The target is bis(5'-nucleosyl)-tetraphosphatase (symmetrical) from unclassified Bacillota, possibly just one domain of it.

Target sequence: MVRDDLLDSIRRELKRSLPPERYLHSLRVEEESRRLAEKYGADVHVSGLAGLLHDCARDLPDDEVLELALRSPCSRLTERLLKNPVLLHGPAGAVLAREKYGVEDVRALQAISVHTLGSTEMTAEDKVVCLADYIEAGRDFPGVDRLRALAEQDLDLALASALGCTIACLVEAGHEVAIETVLARNHLISVTDKTNCKAGDPPARELGEIAG

Starting minibinder sequence: MRLFSDMTFKELKKFLIRQDKQAKAFFKNNPEGYERFKKLYERVENNDDDDDDELFDELRDVADEYQDAMYDFLF

A model of the two together, with the target as the first chain:
């Protein structure tokens, strides 16, 4: 199946499979992932495909999400994740993208798999899809405009700030925070807040207000 | 983990009052849930009686809906 025919088939099946607002969100994440990929030198097709499919398992029943996630080559399920299957829709979505939607490109499958919690070893495609989920054109929450402004300057810092917002929301609500998200956020901070370039480095950025 | 179901009546009231702006964002795709949240928020904001058992039961039900909406938004 040629690329355009595959994408058309995927859009038709997603529209039948997802609630309307989830489908529209998926289209906006695809668009934002392509835009960020062009800006930051990630593969535009891989990023768009993963963005389109990132939530394909999001609205499945919990037992189906768990069954799909168990077939994933990703991390082992922990007791904490078994109690909250919504946190597994990334790995479940990667399996579904391969089996139902015909996706063969492992880079797209990985971007889908890690988009929910992040990872300490994200590719450029992984990062743009994960960030696009926070800042796509339909998102409207306190702080989103600061995330969008940061996304125009620095992919890693924008994503670290976005993950920080998730962490802050969960902590404020008294909820558990997945350790994977904390590790991903801290890794992004450690590699991007450093001014480890030499002469000619840009001025220090104004950072930290969104993270809290 | 501290859950909404473990909060006292005072803690739930105080928490929900602080969440109005975030709740609007969280419930974007569940407008009926947002209307239930808003009605309860207004009742809580206007109710000084800390021993209202019926209101406390409703607060716990809506806190569960708020948790679902928050997870839907974040994940």
């Amino acid at each position: 199946m040629v690329r355009d025919d595959l994408l058309d088939s995927i859009r038709r099946e997603l529209k039948r499979s997802l609630p309307p607002e989830r489908y529209l969100h998926s289209l906006r994440v695809e668009e934002e992932s392509r835009r960020l990929a062009e800006k930051y030198g990630a593969d535009v097709h891989v990023s768009g495909l993963a963005g389109l499919l990132h939530d394909c398992a999001r609205d499945l029943p919990d037992d189906e999400v768990l069954e799909l996630a168990l077939r994933s080559p990703c991390s082992r399920l922990t007791e904490r994740l078994l109690k909250n299957p919504v946190l597994l829709h990334g790995p479940a979505g990667a399996v579904l993208a391969r089996e139902k939607y015909g996706v063969e490109d492992v880079r797209a499958l990985q971007a889908i798999s890690v988009h929910t919690l992040g990872s300490t070893e994200m590719t450029a495609e992984d990062k743009v899809v994960c960030l696009a989920d926070y800042i796509e054109a339909g998102r409207d929450f306190p702080g989103v405009d600061r995330l969008r402004a940061l996304a125009e300057q620095d992919l890693d810092l924008a994503l670290a700030s976005a993950l920080g917002c998730t962490i802050a929301c969960l902590v404020e609500a008294g909820h558990e925070v997945a350790i994977e998200t904390v590790l991903a956020r801290n890794h992004l901070i450690s590699v991007t807040d450093k001014t480890n370039c030499k002469a000619g480095d840009p001025p220090a950025r104004e950072l930290g207000e969104i993270a809290g | 983990m501290r859950l909404f179901s473990d909060m006292t009546f005072k803690e739930l009231k105080k928490f929900l009052i602080r969440q109005d702006k975030q709740a609007k964002a969280f419930f974007k795709n569940n407008p009926e849930g947002y209307e239930r949240f808003k009605k309860l928020y207004e009742r809580v904001e206007n109710n000084d009686d800390d021993d209202d058992d019926e209101l406390f039961d409703e607060l716990r039900d809506v806190a569960d809906e708020y948790q679902d909406a928050m997870y839907d938004f974040l994940f």

All structures and binding effects described here are computed predictions, not measurements.

## Trial 1: Met1 and Asp72

What is the predicted effect on binding of changing the binder's Met1 to Ile and Asp72 to Trp? Strongly negative, so the starting design stays. Met1 originally rests against the target's His175, while Asp72 forms salt bridges with its Arg22 and Arg58. A bulky, neutral tryptophan cannot pair with those charges, a plausible cause, though the variant has no reliable pose to inspect.

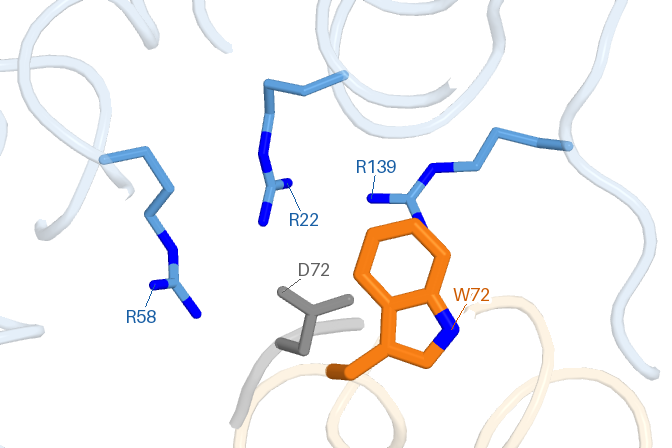
Asp72 to Trp is laid onto the earlier pose, with the old side chain gray, the new one orange and target Arg22, Arg58 and Arg139 blue. Dashes in these pictures mark polar contacts in a single prediction; the description keeps to bonds found in a majority of the models.

## Trial 2: Lys21 and Phe75

After Lys21 to Met and Phe75 to Ala, how well is the binder expected to bind? Far less well, and neither change is kept. Lys21 only grazes the target's Pro142, but Phe75 nestles among target Leu87, Thr116, Thr166 and Leu170. The variant cannot be placed with confidence, perhaps because alanine would leave that pocket mostly empty.

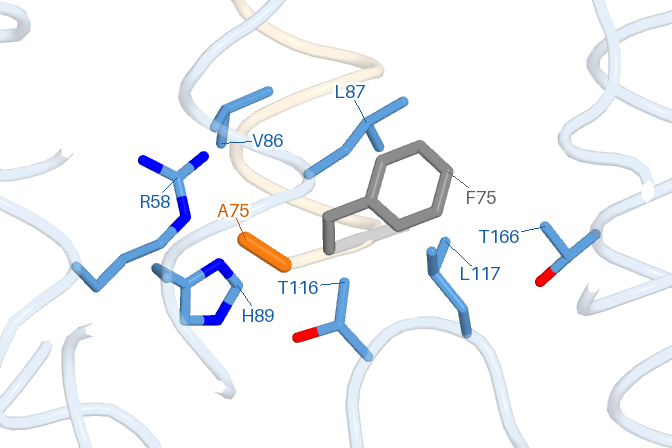
Phe75 to Ala is overlaid on the earlier pose near target Leu87, His89, Thr116 and Thr166.

## Trial 3: Arg2, Phe4, Lys39 and Asp72

Does the variant with Arg2 to Ser, Phe4 to Gln, Lys39 to Ala and Asp72 to Glu lose affinity? No, predicted affinity is about the same, though the changes are not adopted. Ser2 touches the target's His175, and Gln4 hydrogen-bonds to that residue and the target's Ala173 backbone. Glu72 keeps the salt bridge to target Arg22 but loses Arg58, while position 39 makes no lasting contact. The gains and the loss may cancel.

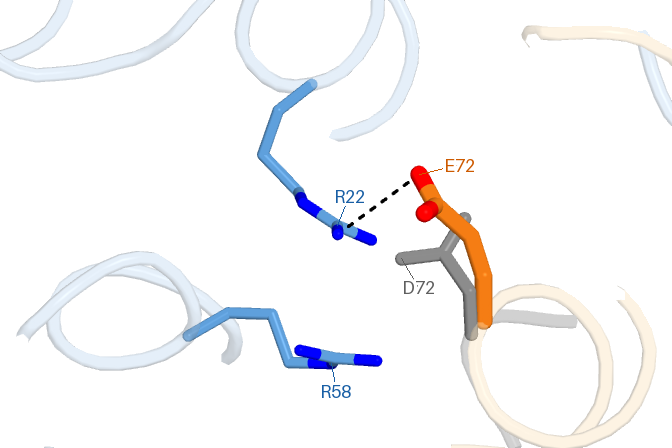
Asp72 to Glu is shown with target Arg22 and Arg58.

## Trial 4: Arg2, Phe15, Lys21 and Lys28

How would you characterise Arg2 to Val, Phe15 to Ala, Lys21 to Glu and Lys28 to Arg? Unfavourable: predicted binding suffers, and the set is dropped. Phe15, in the binder's first helix, lies against target Glu172 and Ala173, a surface that alanine would struggle to cover. Without a dependable pose, however, any of the four changes could be responsible.

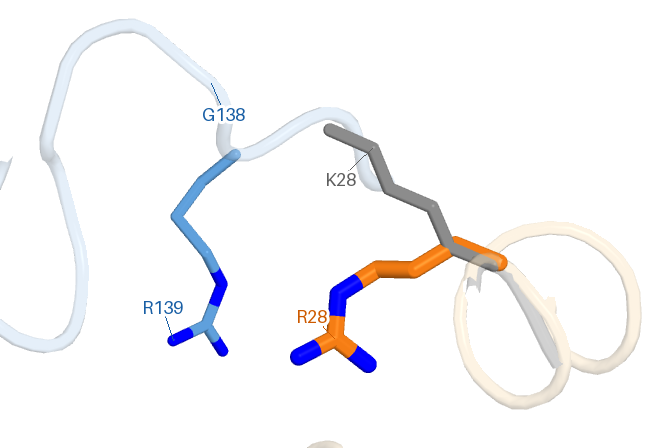
Lys28 to Arg appears beside target Gly138 and Arg139.

## Trial 5: Arg2, Ala25, Asn29 and Leu74

What effect do Arg2 to Tyr, Ala25 to Met, Asn29 to His and Leu74 to Gln have on modelled binding? A strongly negative one, and all are discarded. No trustworthy pose emerges, so the clues lie in the old contacts. Leu74 sits against target Thr166, Cys169 and Leu170, a largely nonpolar patch that probably suits glutamine poorly. Larger side chains at 25 and 29 might also crowd the target's Phe141 and Glu21.

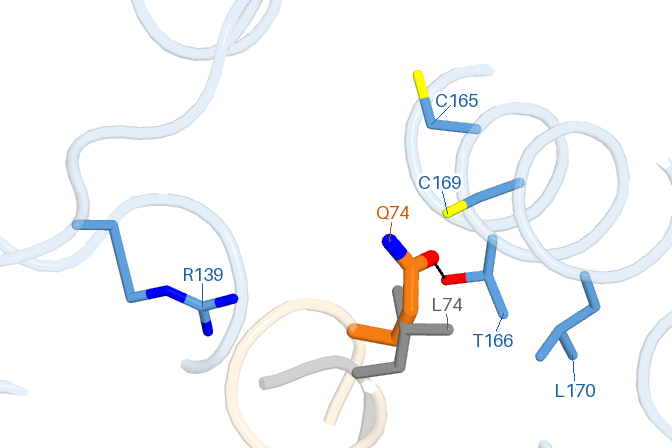
Leu74 to Gln is shown with target Thr166, Cys169 and Leu170.

## Trial 6: Glu11 and Tyr71

After Glu11 to Gln and Tyr71 to Met, how well does the binder bind? Better, by prediction, and this becomes the best design so far. Tyr71 touches target Val86, Leu170 and His175 and hydrogen-bonds to the histidine, whereas Met71 keeps only the packing against His175. Position 11 has no stable contact either way, and the binder's Phe4 eases away from target Ala173. These contacts do not explain the gain.

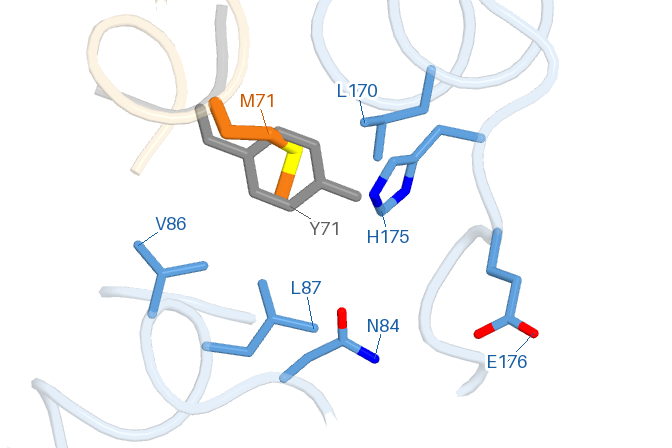
Tyr71 to Met is drawn among target Val86, Leu87, Leu170 and His175.

## Trial 7: Phe4, Gln19, Met71 and Leu74

Do Phe4 to Gln, Gln19 to Lys, Met71 to Gly and Leu74 to Asn cost affinity? Yes, a great deal is predicted to be lost, and none is retained. Glycine removes the side chain that meets target His175 and may loosen the binder's third helix. Asparagine puts a polar amide where Leu74 meets target Thr166 and Leu170. Both explanations are tentative, since the variant's pose is uncertain.

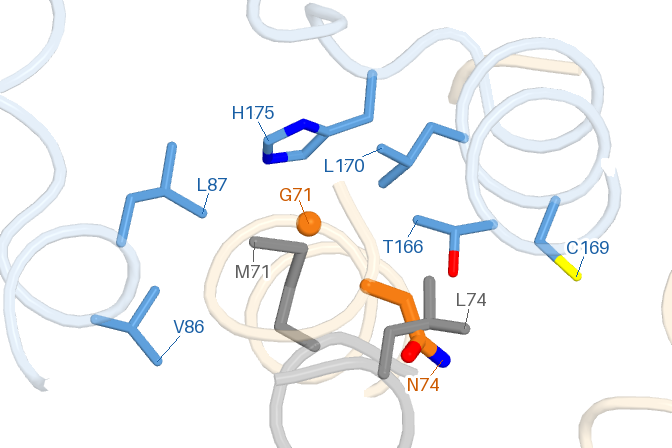
Leu74 to Asn and Met71 to Gly are laid onto the earlier pose near target Thr166, Leu170 and His175.

## Trial 8: Phe26 and Phe73

How would you describe the effect of Phe26 to Leu and Phe73 to Leu? Very unfavourable: computed binding falls sharply, so both phenylalanines stay. Phe26 touches target Cys169, and Phe73 lies against target Arg139 and Phe141. Leucine is also hydrophobic, so the size or flat face of a ring may matter at one or both sites, though there is no reliable pose to confirm it.

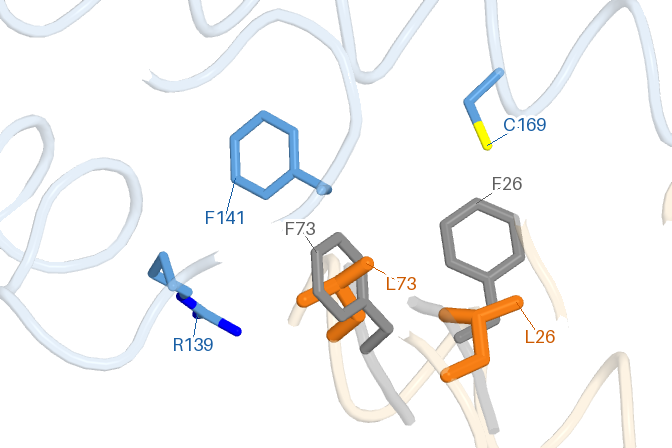
Phe73 to Leu and Phe26 to Leu appear with target Arg139, Phe141 and Cys169.

## Trial 9: Phe15 and Gln22

What is the predicted effect of Phe15 to Trp and Gln22 to Tyr on binding? Strongly positive, and both enter the best design so far. Trp15 keeps the contact with target Ala173 and adds a hydrogen bond to its backbone; unlike phenylalanine, tryptophan has a ring NH to donate. Where Gln22 only brushes target Cys169, Tyr22 settles against both Cys169 and Pro142.

Nearby, the binder's Gln19 gains packing and a hydrogen bond to the backbone at target Glu172, and its Lys21 meets Pro142, although its Gln67 stops leaning on target His175. Together, the larger rings seem to seat the first helix more fully.

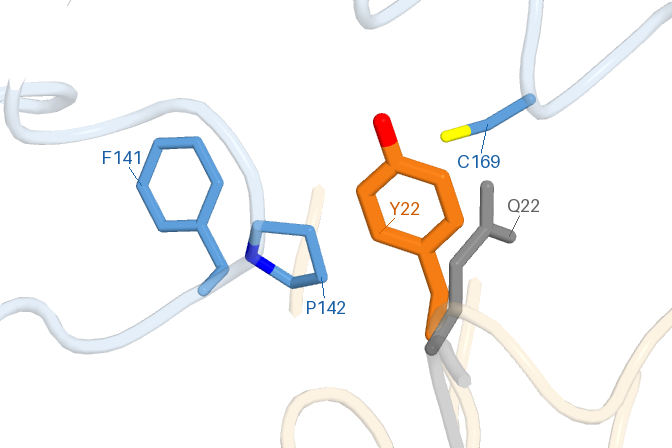
Gln22 to Tyr is shown with target Phe141, Pro142 and Cys169.

## Trial 10: Leu3 and Gln67

After Leu3 to Pro and Gln67 to Asp, how well is the binder expected to bind? Less well, so the pair is set aside. Pro3 touches target His175 as well as Gly174, while position 67 swaps its hydrogen bond from the target's Ala173 backbone to His175. The binder's Gln19, Lys21 and Met70 each lose packing, which may outweigh the new contacts.

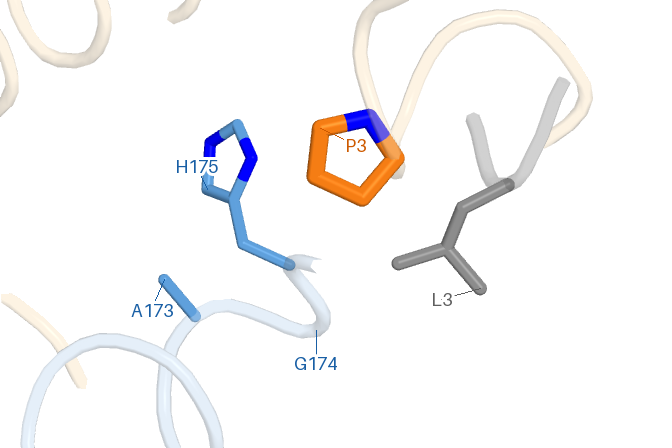
Leu3 to Pro is drawn beside target Ala173, Gly174 and His175.

## Trial 11: Leu3 and Gln19

Does the variant with Leu3 to Ala and Gln19 to His lose affinity? Yes, predicted affinity drops steeply, and it is not kept. Ala3 no longer reaches target Gly174, and His19 touches target Glu172 without glutamine's hydrogen bond to the backbone. The binder's Trp15 and Phe26 also lose their hold on target Ala173 and Cys169, suggesting a disturbance along the first helix.

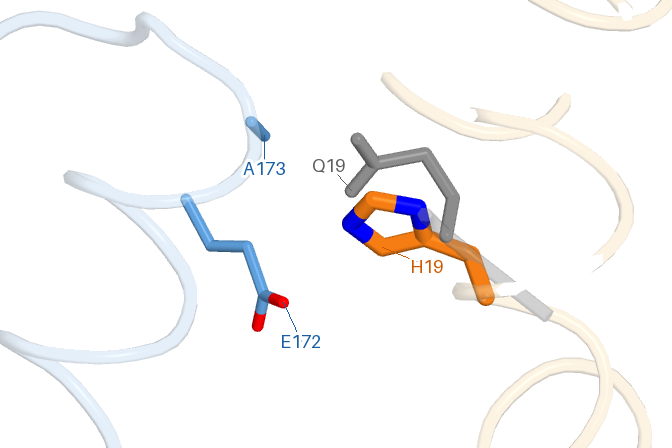
Gln19 to His appears with target Glu172 and Ala173.

## Trial 12: Tyr22 and Phe75

How would you characterise Tyr22 to Val with Phe75 to Gln? Very unfavourable: modelled binding suffers badly, and neither goes forward. Valine is probably too short to span target Pro142 and Cys169, and glutamine is a polar substitute for the ring beside target Leu87 and Leu170. The variant finds no convincing pose, and the two effects cannot be separated.

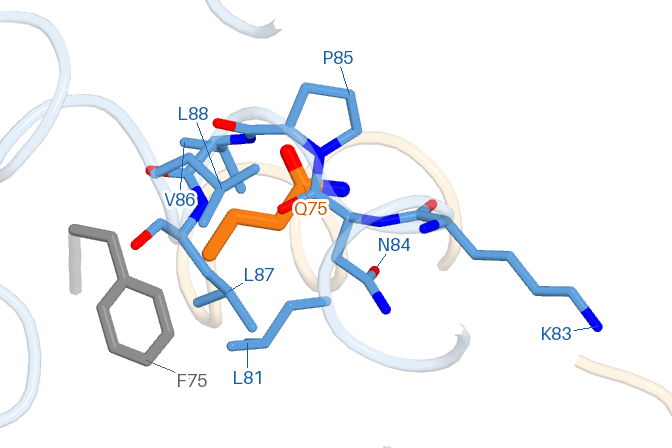
Phe75 to Gln is overlaid on the earlier pose, with target Asn84, Pro85, Val86 and Leu87.

## Trial 13: Gln19, Ala25, Met71 and Asp72

What effect do Gln19 to Met, Ala25 to Thr, Met71 to Leu and Asp72 to Ala have on predicted binding? A negative one, so the best design so far stands. Thr25 and Leu71 preserve the old contacts, but Ala72 gives up the salt bridges to target Arg22 and Arg58, and Met19 loses the hydrogen bond to the target's Glu172 backbone. Glu172 also trades the binder's Arg18 for its Lys21 and Tyr22, apparently without making up the difference.

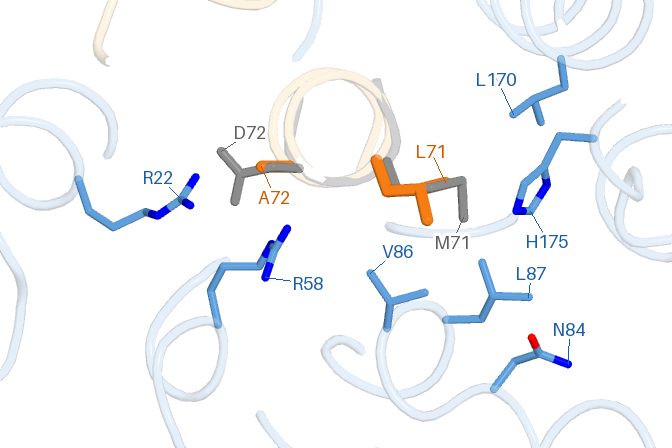
Met71 to Leu and Asp72 to Ala are shown with target Arg22, Arg58 and His175.

## Trial 14: Trp15 and Lys28

After Trp15 to Lys and Lys28 to His, how well does the binder bind? Far less well in the prediction, and both are dropped. Lys15 still touches target Ala173 but hydrogen-bonds to the neighbouring Glu172 backbone instead, while the binder's Gln19 and Gln67 lose their bonds to this stretch. His28 avoids lysine's like-charge encounter with target Arg28, yet forfeits the bond to the target's Gly138 backbone. The lost hydrogen bonds may be what matters most.

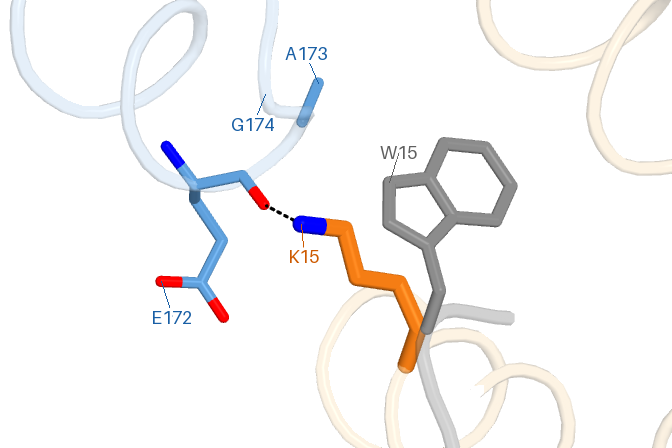
Trp15 to Lys is drawn with target Glu172, Ala173 and Gly174.

## Trial 15: Arg18 and Phe75

Do Arg18 to Asn and Phe75 to Trp cost affinity? Yes, the computed loss is large, and neither is adopted. Asn18 loses the salt bridge and packing with target Glu172. Trp75 retains the backbone hydrogen bonds to target Arg58 and His89, but leaves Thr166 and reaches Val86 and His175. The binder's Asp72 also comes close to the like-charged target Asp59. Poorer charge pairing, an oversized ring or both could be the cause.

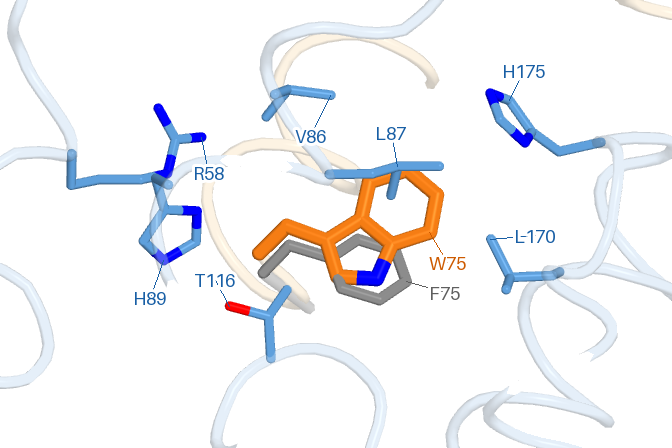
Phe75 to Trp appears among target Val86, Leu87, Thr116, Leu170 and His175.

## Trial 16: Leu74 and Phe75

How would you describe the effect of Leu74 to Tyr and Phe75 to Val? Very unfavourable: predicted binding is much weaker, so the earlier residues stay. Tyrosine may be too large for leucine's place against target Thr166 and Leu170, and valine too small to fill phenylalanine's pocket. The pose is unreliable, but shape appears to matter here alongside hydrophobicity.

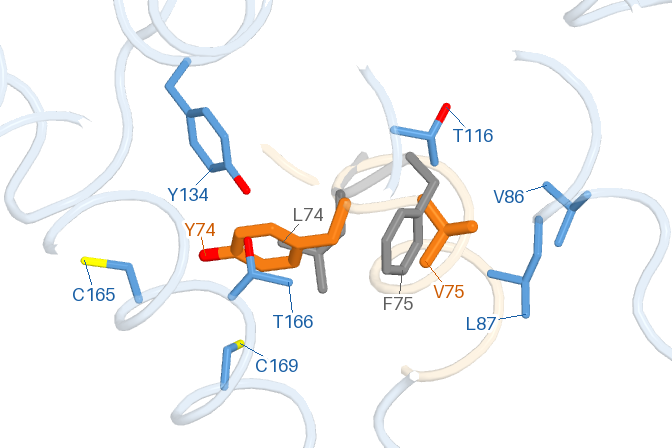
Phe75 to Val and Leu74 to Tyr are shown with target Leu87, Thr116, Thr166 and Cys169.

## Trial 17: Met1, Leu3, Lys10 and Asp20

What is the predicted effect of Met1 to Gln, Leu3 to Pro, Lys10 to Thr and Asp20 to Lys? Positive, and all four join the best design so far. Gln1 only skims target His175, Pro3 lets go of target Gly174, and positions 10 and 20 have no lasting contact before or after. The binder's Tyr22 gains packing against target Phe141, which may help, but the changed residues' own contacts do not account for the improvement.

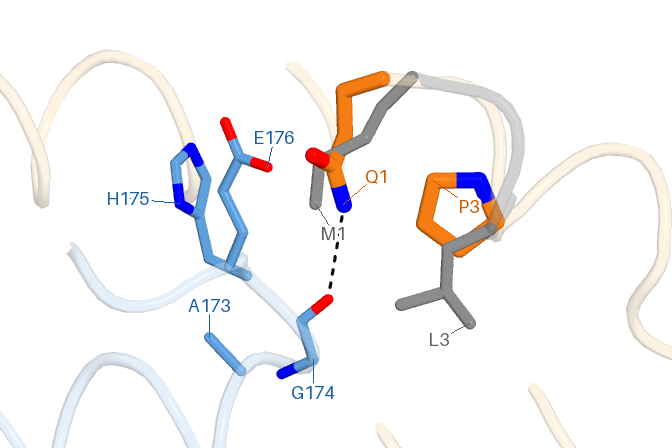
Met1 to Gln and Leu3 to Pro are drawn near target Ala173, Gly174, His175 and Glu176.

## Trial 18: Gln1, Arg18, Asp72 and Phe73

After Gln1 to Arg, Arg18 to Leu, Asp72 to Leu and Phe73 to Met, how well is the binder expected to bind? Far less well, and the changes are discarded. The leucines cannot replace the salt bridges to target Glu172, Arg22 and Arg58. Met73 hydrogen-bonds through its backbone to target Arg139 but lacks the ring's packing there and on Phe141, while Arg1 makes no stable contact. Several losses probably add up.

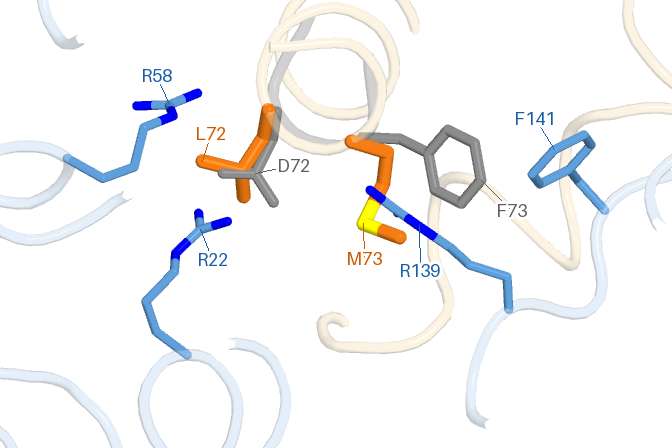
Asp72 to Leu and Phe73 to Met appear with target Arg22, Arg58, Arg139 and Phe141.

## What the target wants

The best design overall carries the changes from trials 6, 9 and 17 and is predicted to bind far better than the start, with a confidently modelled interface.

Final sequence: QRPFSDMTFTQLKKWLIRQKKYAKAFFKNNPEGYERFKKLYERVENNDDDDDDELFDELRDVADEYQDAMMDFLF

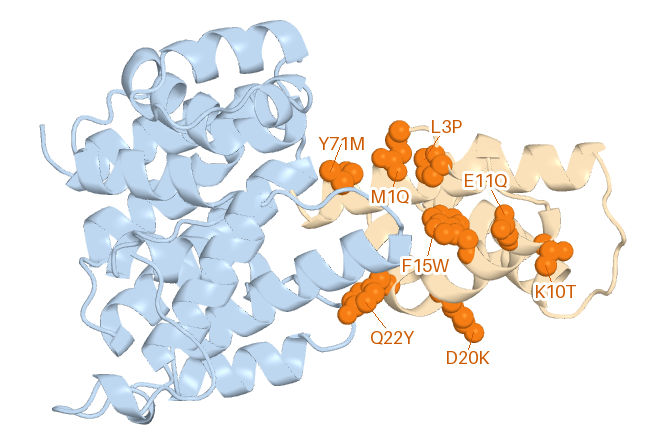
The final complex shows the target in pale blue and the binder in pale orange, with side chains that differ from the start as orange spheres.

At the binder's C-terminal end, the predictions favour an acid followed by closely fitting hydrophobic residues. Asp72 pairs with target Arg22 and Arg58, and glutamate is tolerated there in one combination. Phe73 covers target Arg139 and Phe141, Leu74 meets target Thr166 and Leu170, and Phe75 fills the adjoining pocket while its backbone bonds to target Arg58 and His89. Just before them, Met70 and Met71 rest against target His175.

Along the first helix, the predictions favour large aromatics interspersed with polar partners. Trp15 against target Ala173 and Tyr22 against target Phe141, Pro142 and Cys169 arrive together in the largest gain. Between them, Arg18 offers target Glu172 a positive charge and Gln19 bonds to its backbone. The binder's Phe26 adds packing, and its Lys28 and Gln67 supply further hydrogen bonds to the target backbone. Contacts from the first few binder residues appear dispensable.

The predictions disfavour designs that remove the charge at 18 or 72, make 74 or 75 polar or differently sized, or give up the rings at 15, 22, 26 or 73. Because every trial combines changes, these are patterns across designs, and the evidence is most consistent for keeping Leu74, Phe75 and an acid at 72.